# A minibinder for a DsrE family protein

The target is a DsrE family protein from a Xanthomonadales bacterium.

Target sequence: MKYSLIISPLSENSIAVQQCLQFATALFELNHEIVSVFFHGYAVKYAFESSPGWSKLSKKSVKLLACSTIADDYLSKKKKVAEGFQLAGLGQWLESIESSDKMIEFS

Starting binder: NISIIDRRFIKMIARNYRRGLKAVKKGDKKKLEKVIKEWRKEAGVDGDASEFKKKIFRLLVNELYSLLNQ

Structure prediction before any mutation:
């Protein structure tokens, strides 16, 4: 089964990013496919941080997409996009998820 | 909080976003408004659609209007 995941935390204190990473890891252990993970809102900061867990997923062909509008704030502060992440708009996100059987939001 | 959307809804939002984008590329505001009206009904936004489905609809519609106004 093909999954697309979206992380859109309701607050800065949300555990949504950690929950999503745990869920994605379990999906791979169960031989499911993850097309993309979309980082939105408070989650966008993770596209600018080193993460062994997310890096491992990107090496398994999982697309790690971060909201380009929000990412502009980090780029203006001279932060660099972490390896395995790419910036994307909503149109690019929709193209990535179209083949999915399920989409799951973590918030 | 965890929310789930199935393949049928995913394909519906992708199809309707493309319809909207074609109208935007032509600068055709009337066509865009018609696409959004039909999409709103199909997605159940005024009915029993989940909050996640309503959020996705609003985000994508706002993007289309933003692109139209460039």
């Amino acid at each position: 089964m093909k999954y697309s995941l979206i992380i859109s935390p309701l607050s800065e204190n949300s555990i949504a990013v950690q929950q999503c990473l745990q869920f994605a890891t379990a999906l791979f252990e169960l031989n499911h496919e993850i097309v993309s993970v979309f980082f939105h809102g408070y989650a966008v900061k993770y596209a600018f941080e080193s993460s062994p867990g997310w890096s491992k997923l990107s090496k398994k062909s999982v697309k790690l997409l971060a909201c380009s509008t929000i990412a502009d704030d980090y780029l203006s502060k001279k932060k660099k996009v972490a390896e395995g992440f790419q910036l994307a708009g909503l149109g690019q996100w929709l193209e990535s998820i179209e083949s999915s059987d399920k989409m799951i939001e973590f918030s | 909080n965890i929310s789930i959307i199935d393949r049928r809804f995913i394909k519906m939002i992708a199809r309707n976003y493309r319809r909207g984008l074609k109208a935007v590329k032509k600068g055709d505001k009337k066509k865009l408004e018609k696409v959004i009206k039909e999409w709103r009904k199909e997605a159940g936004v005024d009915g029993d659609a989940s909050e996640f489905k309503k959020k996705i609809f609003r985000l994508l519609v706002n993007e289309l209007y933003s692109l139209l106004n460039q």

All structures and binding outcomes here come from prediction, and none has been measured.

## The helical contacts

The first variant is Arg7Leu/Leu60Phe, with the starting binder as the baseline. Arg7, in the binder's first helix, forms a salt bridge and a backbone hydrogen bond with target Asp101. Leu60, in its third helix, rests on target Leu90 and Leu94. This form of the binder is predicted to grip the target less tightly. Phe60 reaches target Trp93, but Leu7 cannot keep the salt bridge, and binder Ile10 loses part of its packing. These losses may outweigh the added aromatic contact.

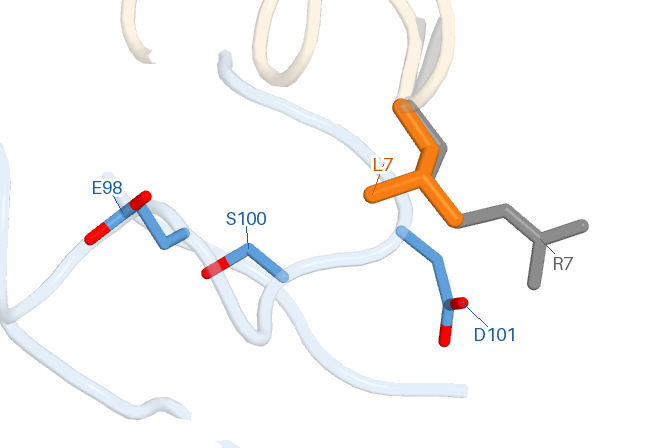
Arg7Leu beside target Glu98, Ser100 and Asp101, with the old side chain in gray, the new one in orange and target residues in blue. Only one of the repeated predictions is pictured each time, with dashes for its possible hydrogen bonds; a bond that most other predictions lack is treated as absent in the text.

Ile10Val/Ile13Gln/Tyr17Ile alters one face of the first helix. Ile10 nestles among target Ile97, Glu98, Ser100, Lys102 and Met103, while Ile13 and Tyr17 cover target Leu94, and Tyr17 also meets target Gly91. The predicted effect is a large reduction in binding. No reliable bound structure emerges, so contacts cannot explain the result, though smaller or more polar side chains plausibly weaken this hydrophobic face.

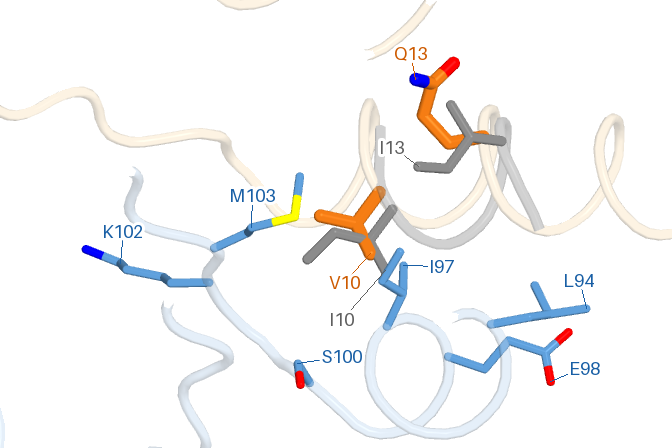
Ile10Val and Ile13Gln near target Leu94, Ile97 and Met103.

Lys55Asp/Leu59Arg changes the third helix, where Lys55 hydrogen-bonds to target Ser8 and pairs with target Glu105, and Leu59 grazes target Leu90. With these mutations, the complex is expected to form far less readily. Asp55 bonds to target His40 instead, and Arg59 lies against target His40 and Leu90. The likely costs are an acid in place of Glu105's positive partner and a charge beside a nonpolar surface.

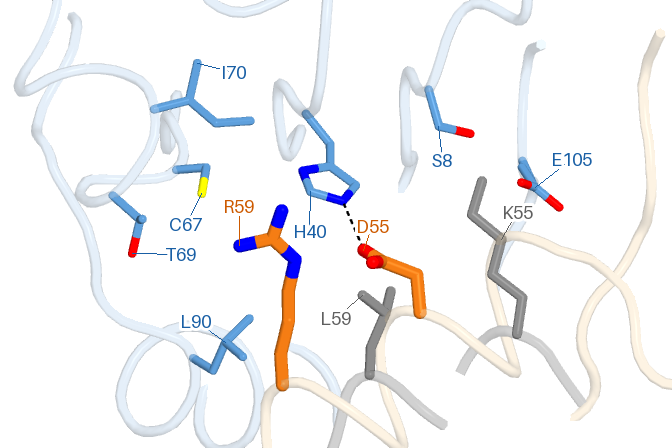
Lys55Asp and Leu59Arg among target Ser8, His40, Leu90 and Glu105.

In Lys11Arg/Leu60Tyr/Glu63Pro, the original Lys11 only brushes target Glu98, Leu60 covers target Leu90 and Leu94, and Glu63 leans on that same Leu90. Following these mutations, the target is predicted to be bound worse than by the baseline. Arg11 and Tyr60 gain hydrogen bonds to the target backbone, but Pro63 nearly loses Leu90, and binder Ile10, Ile13 and Tyr17 each give up packing. A bulky ring at 60 may displace the neighboring helix, or proline may distort its own.

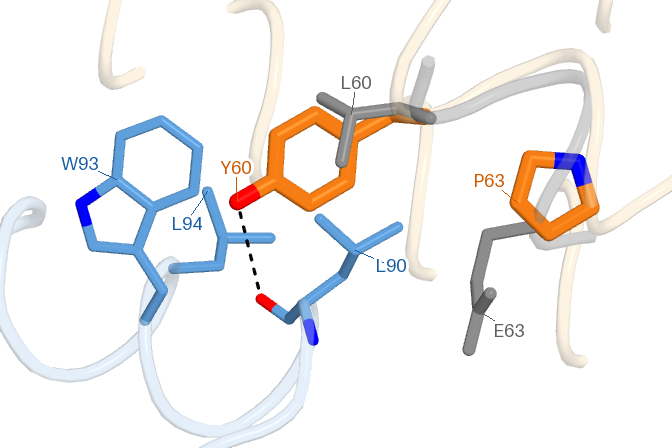
Leu60Tyr and Glu63Pro beside target Leu90, Trp93 and Leu94.

Arg18Tyr/Ile56Arg/Glu63Asp involves both helices. Arg18 forms a salt bridge with target Glu98, Ile56 lies at the edge of target Met103, and Glu63 contacts target Leu90. This form is modelled as gripping the target much less tightly. Tyr18 packs against Glu98 and bonds to the backbone of target Glu95, while Asp63 keeps Leu90. Arg56 pairs with target Glu105, but binder Lys55 loses target Ser8. The new salt bridge probably compensates poorly for the lost one, especially as it puts a charge among hydrophobic residues.

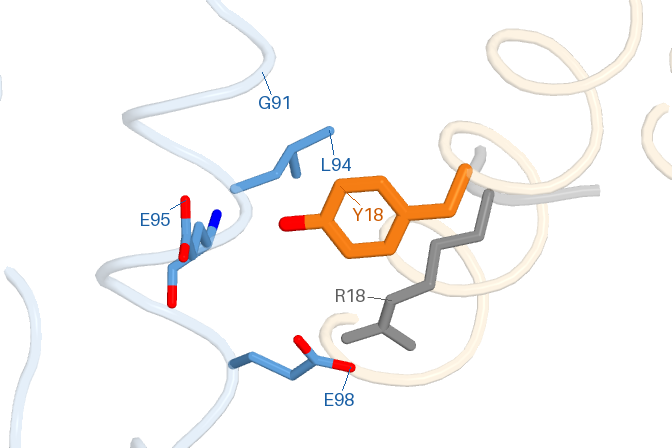
Arg18Tyr near target Leu94, Glu95 and Glu98.

## The paired strand and its neighbors

Ser3Gly/Asp6Tyr/Glu51Arg modifies the binder's strand and third helix. Ser3 pairs through its backbone with target Glu105, Asp6 skims target Asp101, and Glu51 has no lasting contact. The prediction is enhanced binding, and this variant becomes the baseline. Gly3 preserves the backbone pairing, Tyr6 packs on target Lys102, and Arg51 forms a salt bridge with Glu105. Reversing a charge near this acid is a plausible source of the gain, although the mutations are not tested separately.

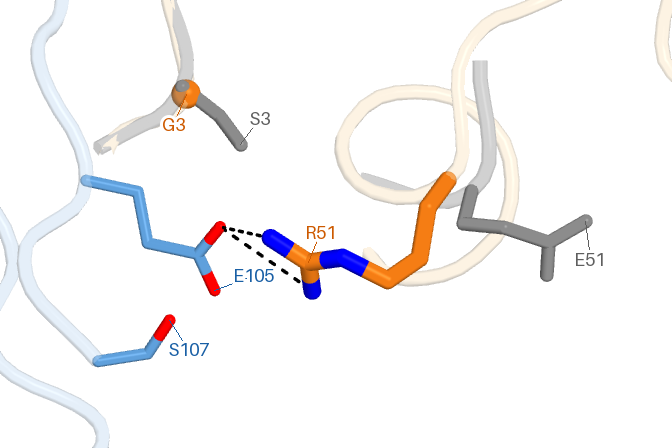
Ser3Gly and Glu51Arg near target Glu105 and Ser107.

In Ile5Val/Ala14Val, the strand residue Ile5 both packs on target Met103 and pairs with its backbone, while Ala14 in the first helix touches target Glu98. If the binder undergoes these mutations, the complex is predicted to form more readily, so both are carried forward. Val5 keeps the contacts of isoleucine, Val14 extends to target Leu94, and binder Lys11 bonds to the Glu98 backbone. The larger side chain at 14 may fill space that alanine leaves empty.

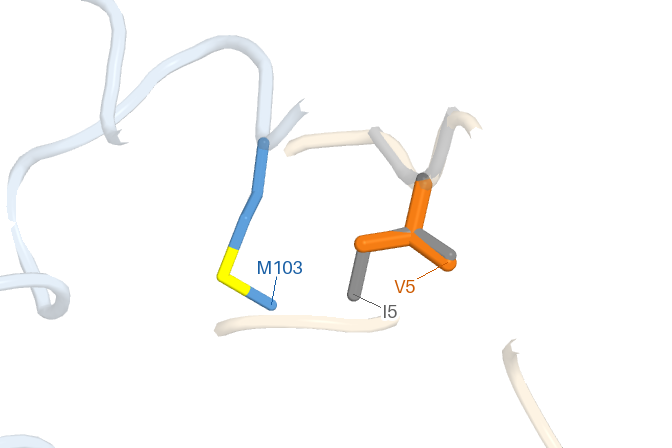
Ile5Val against target Met103.

Val14Pro/Leu59Phe replaces the valine lying on target Leu94 and Glu98 and the leucine now packed on target Leu90. The target is then expected to be bound worse than by the baseline. Pro14 keeps only Glu98, Phe59 makes little contact with Leu90, and binder Ile13 and Leu60 both leave Leu94. Proline lacks the backbone NH needed within a helix, and either that or the rigid phenyl ring could unsettle the packing.

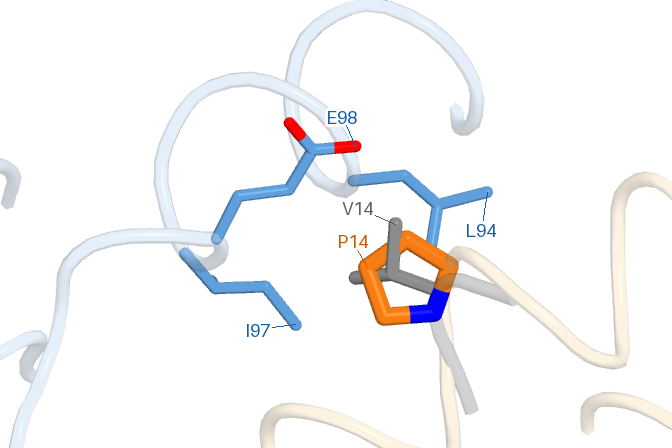
Val14Pro near target Leu94, Ile97 and Glu98.

Val5Thr/Tyr17Asn/Glu63Lys changes the residues lying on target Met103, Leu94 and Leu90, respectively. This form is predicted to hold the target less tightly. All these contacts persist, and only the bond from binder Lys11 to the target's Glu98 backbone disappears, so the contacts explain little. Polar threonine and asparagine may simply be poorer covers for nonpolar side chains.

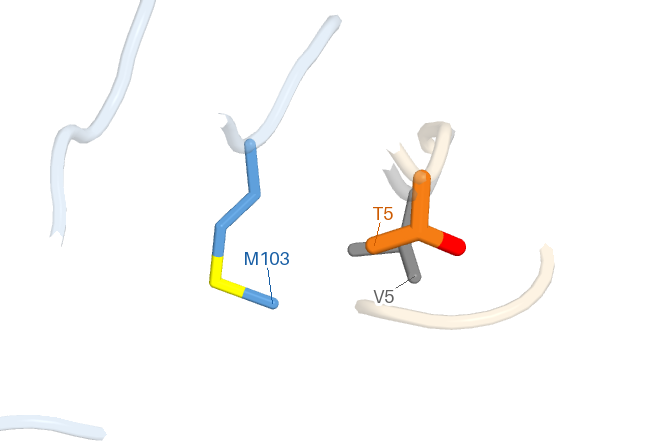
Val5Thr against target Met103.

## The surface around target Leu90, Trp93 and Met103

Lys55His/Leu59Met revisits the lysine that engages target Ser8 and Glu105 and the leucine on target Leu90. The prediction is essentially no change in binding, and the baseline stays. His55 hydrogen-bonds to Glu105 but gives up the salt bridge and Ser8, while Met59 spreads across target His40, Leu90 and Trp93. Broader packing may offset weaker polar interactions.

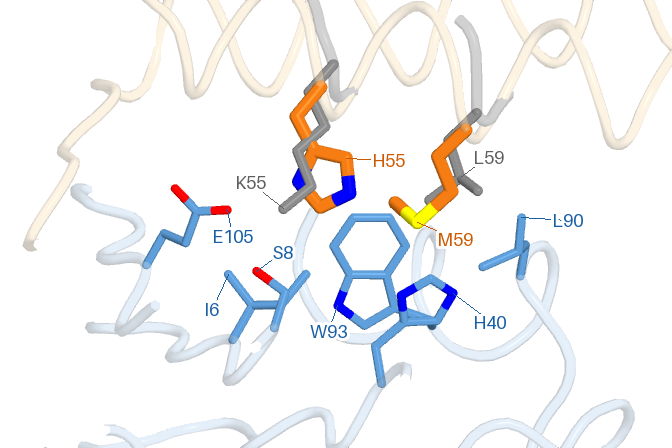
Lys55His and Leu59Met among target Ser8, His40, Leu90, Trp93 and Glu105.

Tyr6Asp/Ile56Leu/Leu59Met restores the starting residue at 6, where tyrosine rests on target Lys102. Ile56 scarcely reaches target Met103, and Leu59 sits on target Leu90. With these mutations, the complex is expected to form more readily, making this the new baseline. Leu56 packs on target Trp93 and Met103, and Met59 on Leu90 and Trp93, while Asp6 makes little contact. Aliphatic side chains fitting around the tryptophan probably supply the gain, and the tyrosine appears dispensable.

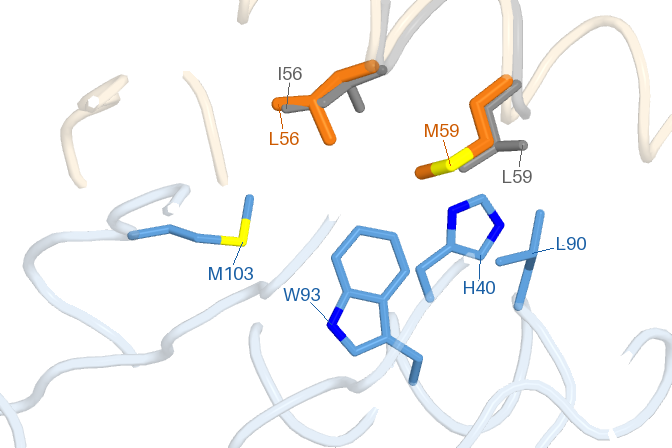
Ile56Leu and Leu59Met around target Leu90, Trp93 and Met103.

In Ile4Gly/Arg18Gln/Phe52Tyr, Ile4 lightly touches target Met103 and Ile104, Arg18 pairs with target Glu98, and Phe52 lies on target Ile6, Met103 and Glu105. Following these mutations, the target is predicted to be bound far worse than by the baseline. Gln18 makes no steady contact, Tyr52 retains only Glu105, and binder Arg51 loses its salt bridge. The missing charge pairs and a hydroxyl at a nonpolar site may both contribute, and glycine could loosen the strand.

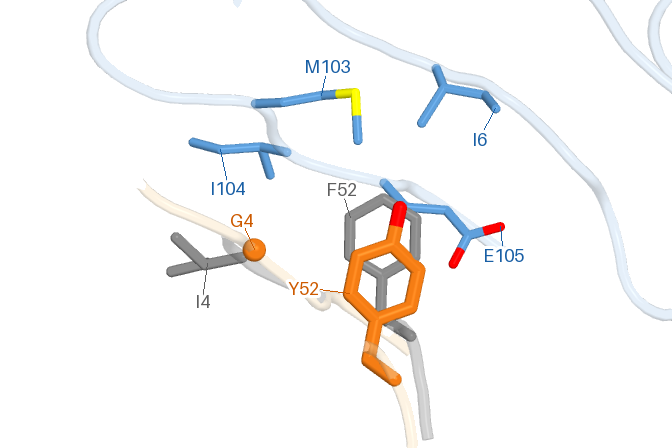
Ile4Gly and Phe52Tyr near target Ile6, Met103, Ile104 and Glu105.

Val5Ala/Lys11Gly shortens the valine on target Met103 and the lysine at the fringe of target Glu98. This form is computed to grip the target less tightly. Ala5 still contacts Met103, Gly11 has no stable partner, and binder Arg51 separates from target Glu105. Alanine buries less surface and glycine destabilizes helices, so either could be responsible.

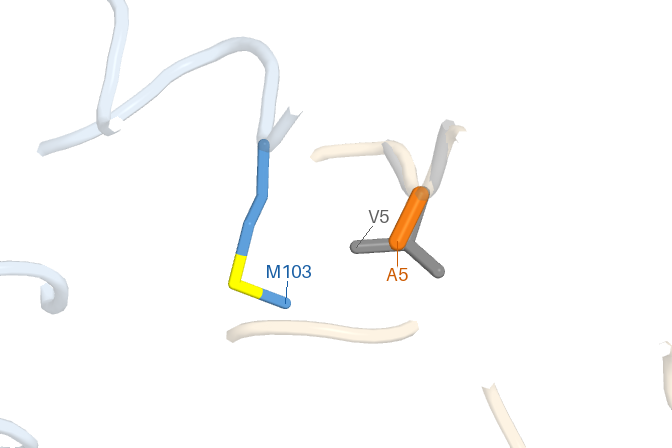
Val5Ala against target Met103.

## Across the hydrophobic face

Tyr17Phe/Phe52Leu/Met59Leu affects the tyrosine on target Leu94, the phenylalanine on target Ile6, Met103 and Glu105, and the methionine on target Leu90 and Trp93. The predicted effect is reduced binding. Phe17 adds target Gly91, but Leu52 loses Ile6 and Met103, and Leu59 trades Trp93 for target His40. The shorter side chains at 52 and 59 probably leave hydrophobic surface uncovered.

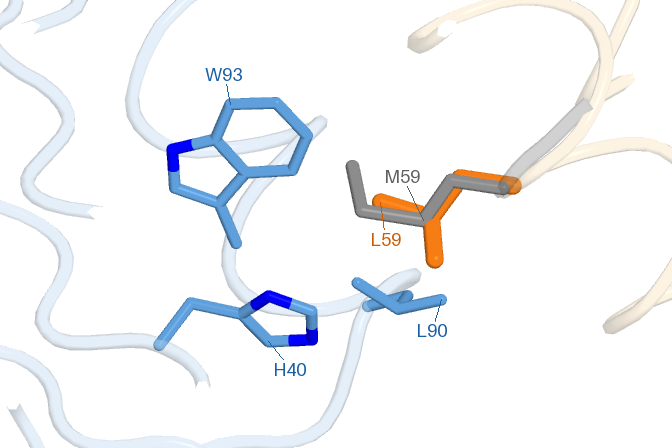
Met59Leu near target His40, Leu90 and Trp93.

Ile13Val/Leu60Pro changes two residues that lie on target Leu94, with Leu60 also touching target Leu90. The complex is expected to form about as readily as before, so the baseline is kept. Val13 hardly reaches Leu94 and Pro60 keeps only Leu90. Binder Val14 and Tyr17 gain target Ile97 and Gly91, respectively, while Met59 shifts from target Trp93 to His40. Such repacking may compensate, though tolerance of a proline in this helix is surprising.

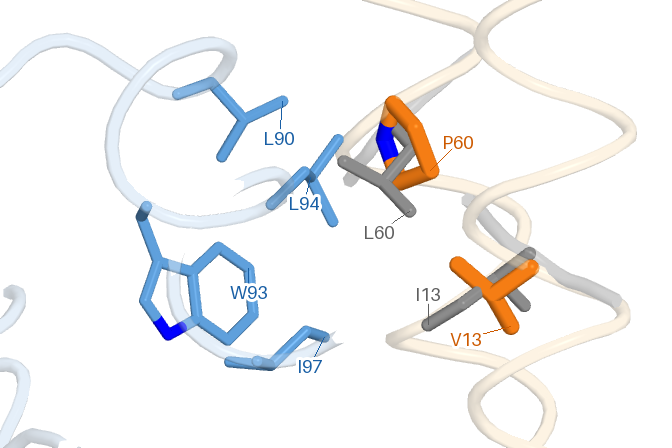
Ile13Val and Leu60Pro near target Leu90, Trp93, Leu94 and Ile97.

In Ile2Val/Ile4Thr/Ile10Val, Ile2 rests on target Phe106, Ile4 grazes target Met103 and Ile104, and Ile10 sits among target Ile97, Ser100, Lys102 and Met103. After these mutations, the target is predicted to be bound worse than by the baseline. Val2 keeps Phe106 and Thr4 packs on Ile104, while Val10 gains target Glu98 but loses Ser100 and Lys102. Valine may be too short to fill this site, consistent with the earlier variant containing it.

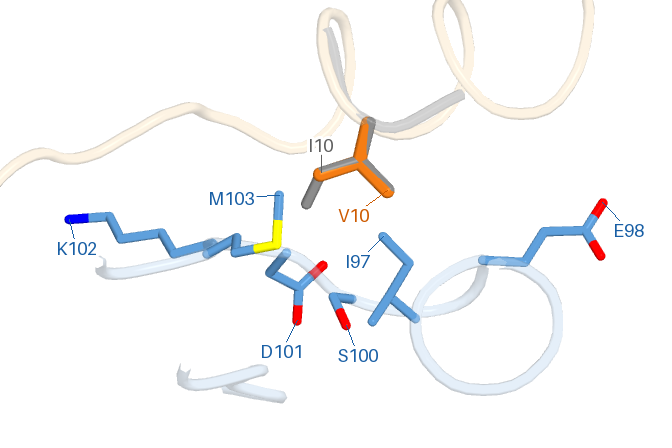
Ile10Val among target Ile97, Glu98, Ser100, Lys102 and Met103.

## What the target asks of a binder

The best design carries Ser3Gly/Ile5Val/Ala14Val/Glu51Arg/Ile56Leu/Leu59Met. It is predicted to bind far better than the starting binder, with a confidently modelled interface.

Its sequence is: NIGIVDRRFIKMIVRNYRRGLKAVKKGDKKKLEKVIKEWRKEAGVDGDASRFKKKLFRMLVNELYSLLNQ

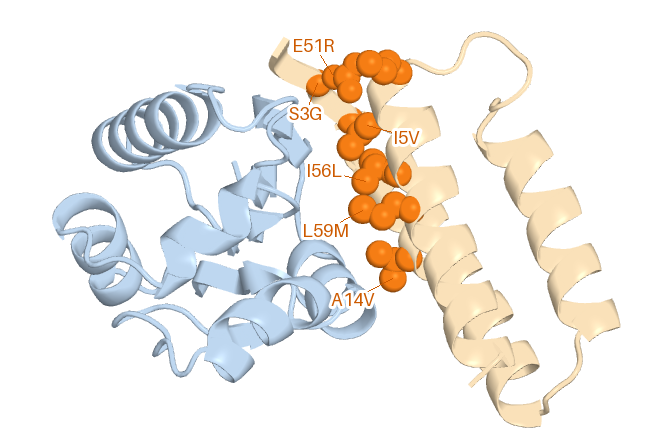
The whole final complex, with the target in pale blue, the binder in pale orange and side chains that differ from the start as orange spheres.

Because every variant combines mutations, preferences at single positions remain inferences. The predictions favor a binder strand whose residues 1, 3 and 5 pair with the backbone of target Ser107, Glu105 and Met103, with a branched hydrophobic side chain at 5. They also favor close nonpolar packing: binder Ile10 and Phe52 around target Met103, Val14 and Tyr17 on target Leu94, and Leu56 and Met59 against target Trp93. Around this core, the target's acids are best met by positive charges, with binder Arg7 at Asp101, Arg18 at Glu98, and Arg51 and Lys55 at Glu105.

Binder positions 13 and 60 appear to tolerate smaller residues, and 55 may accept histidine. The predictions argue against removing Arg7 or Arg18, placing an acid at 55, adding charge at 56 or 59, introducing aromatic rings at 59 or 60, or shrinking the side chains at 10 and 52.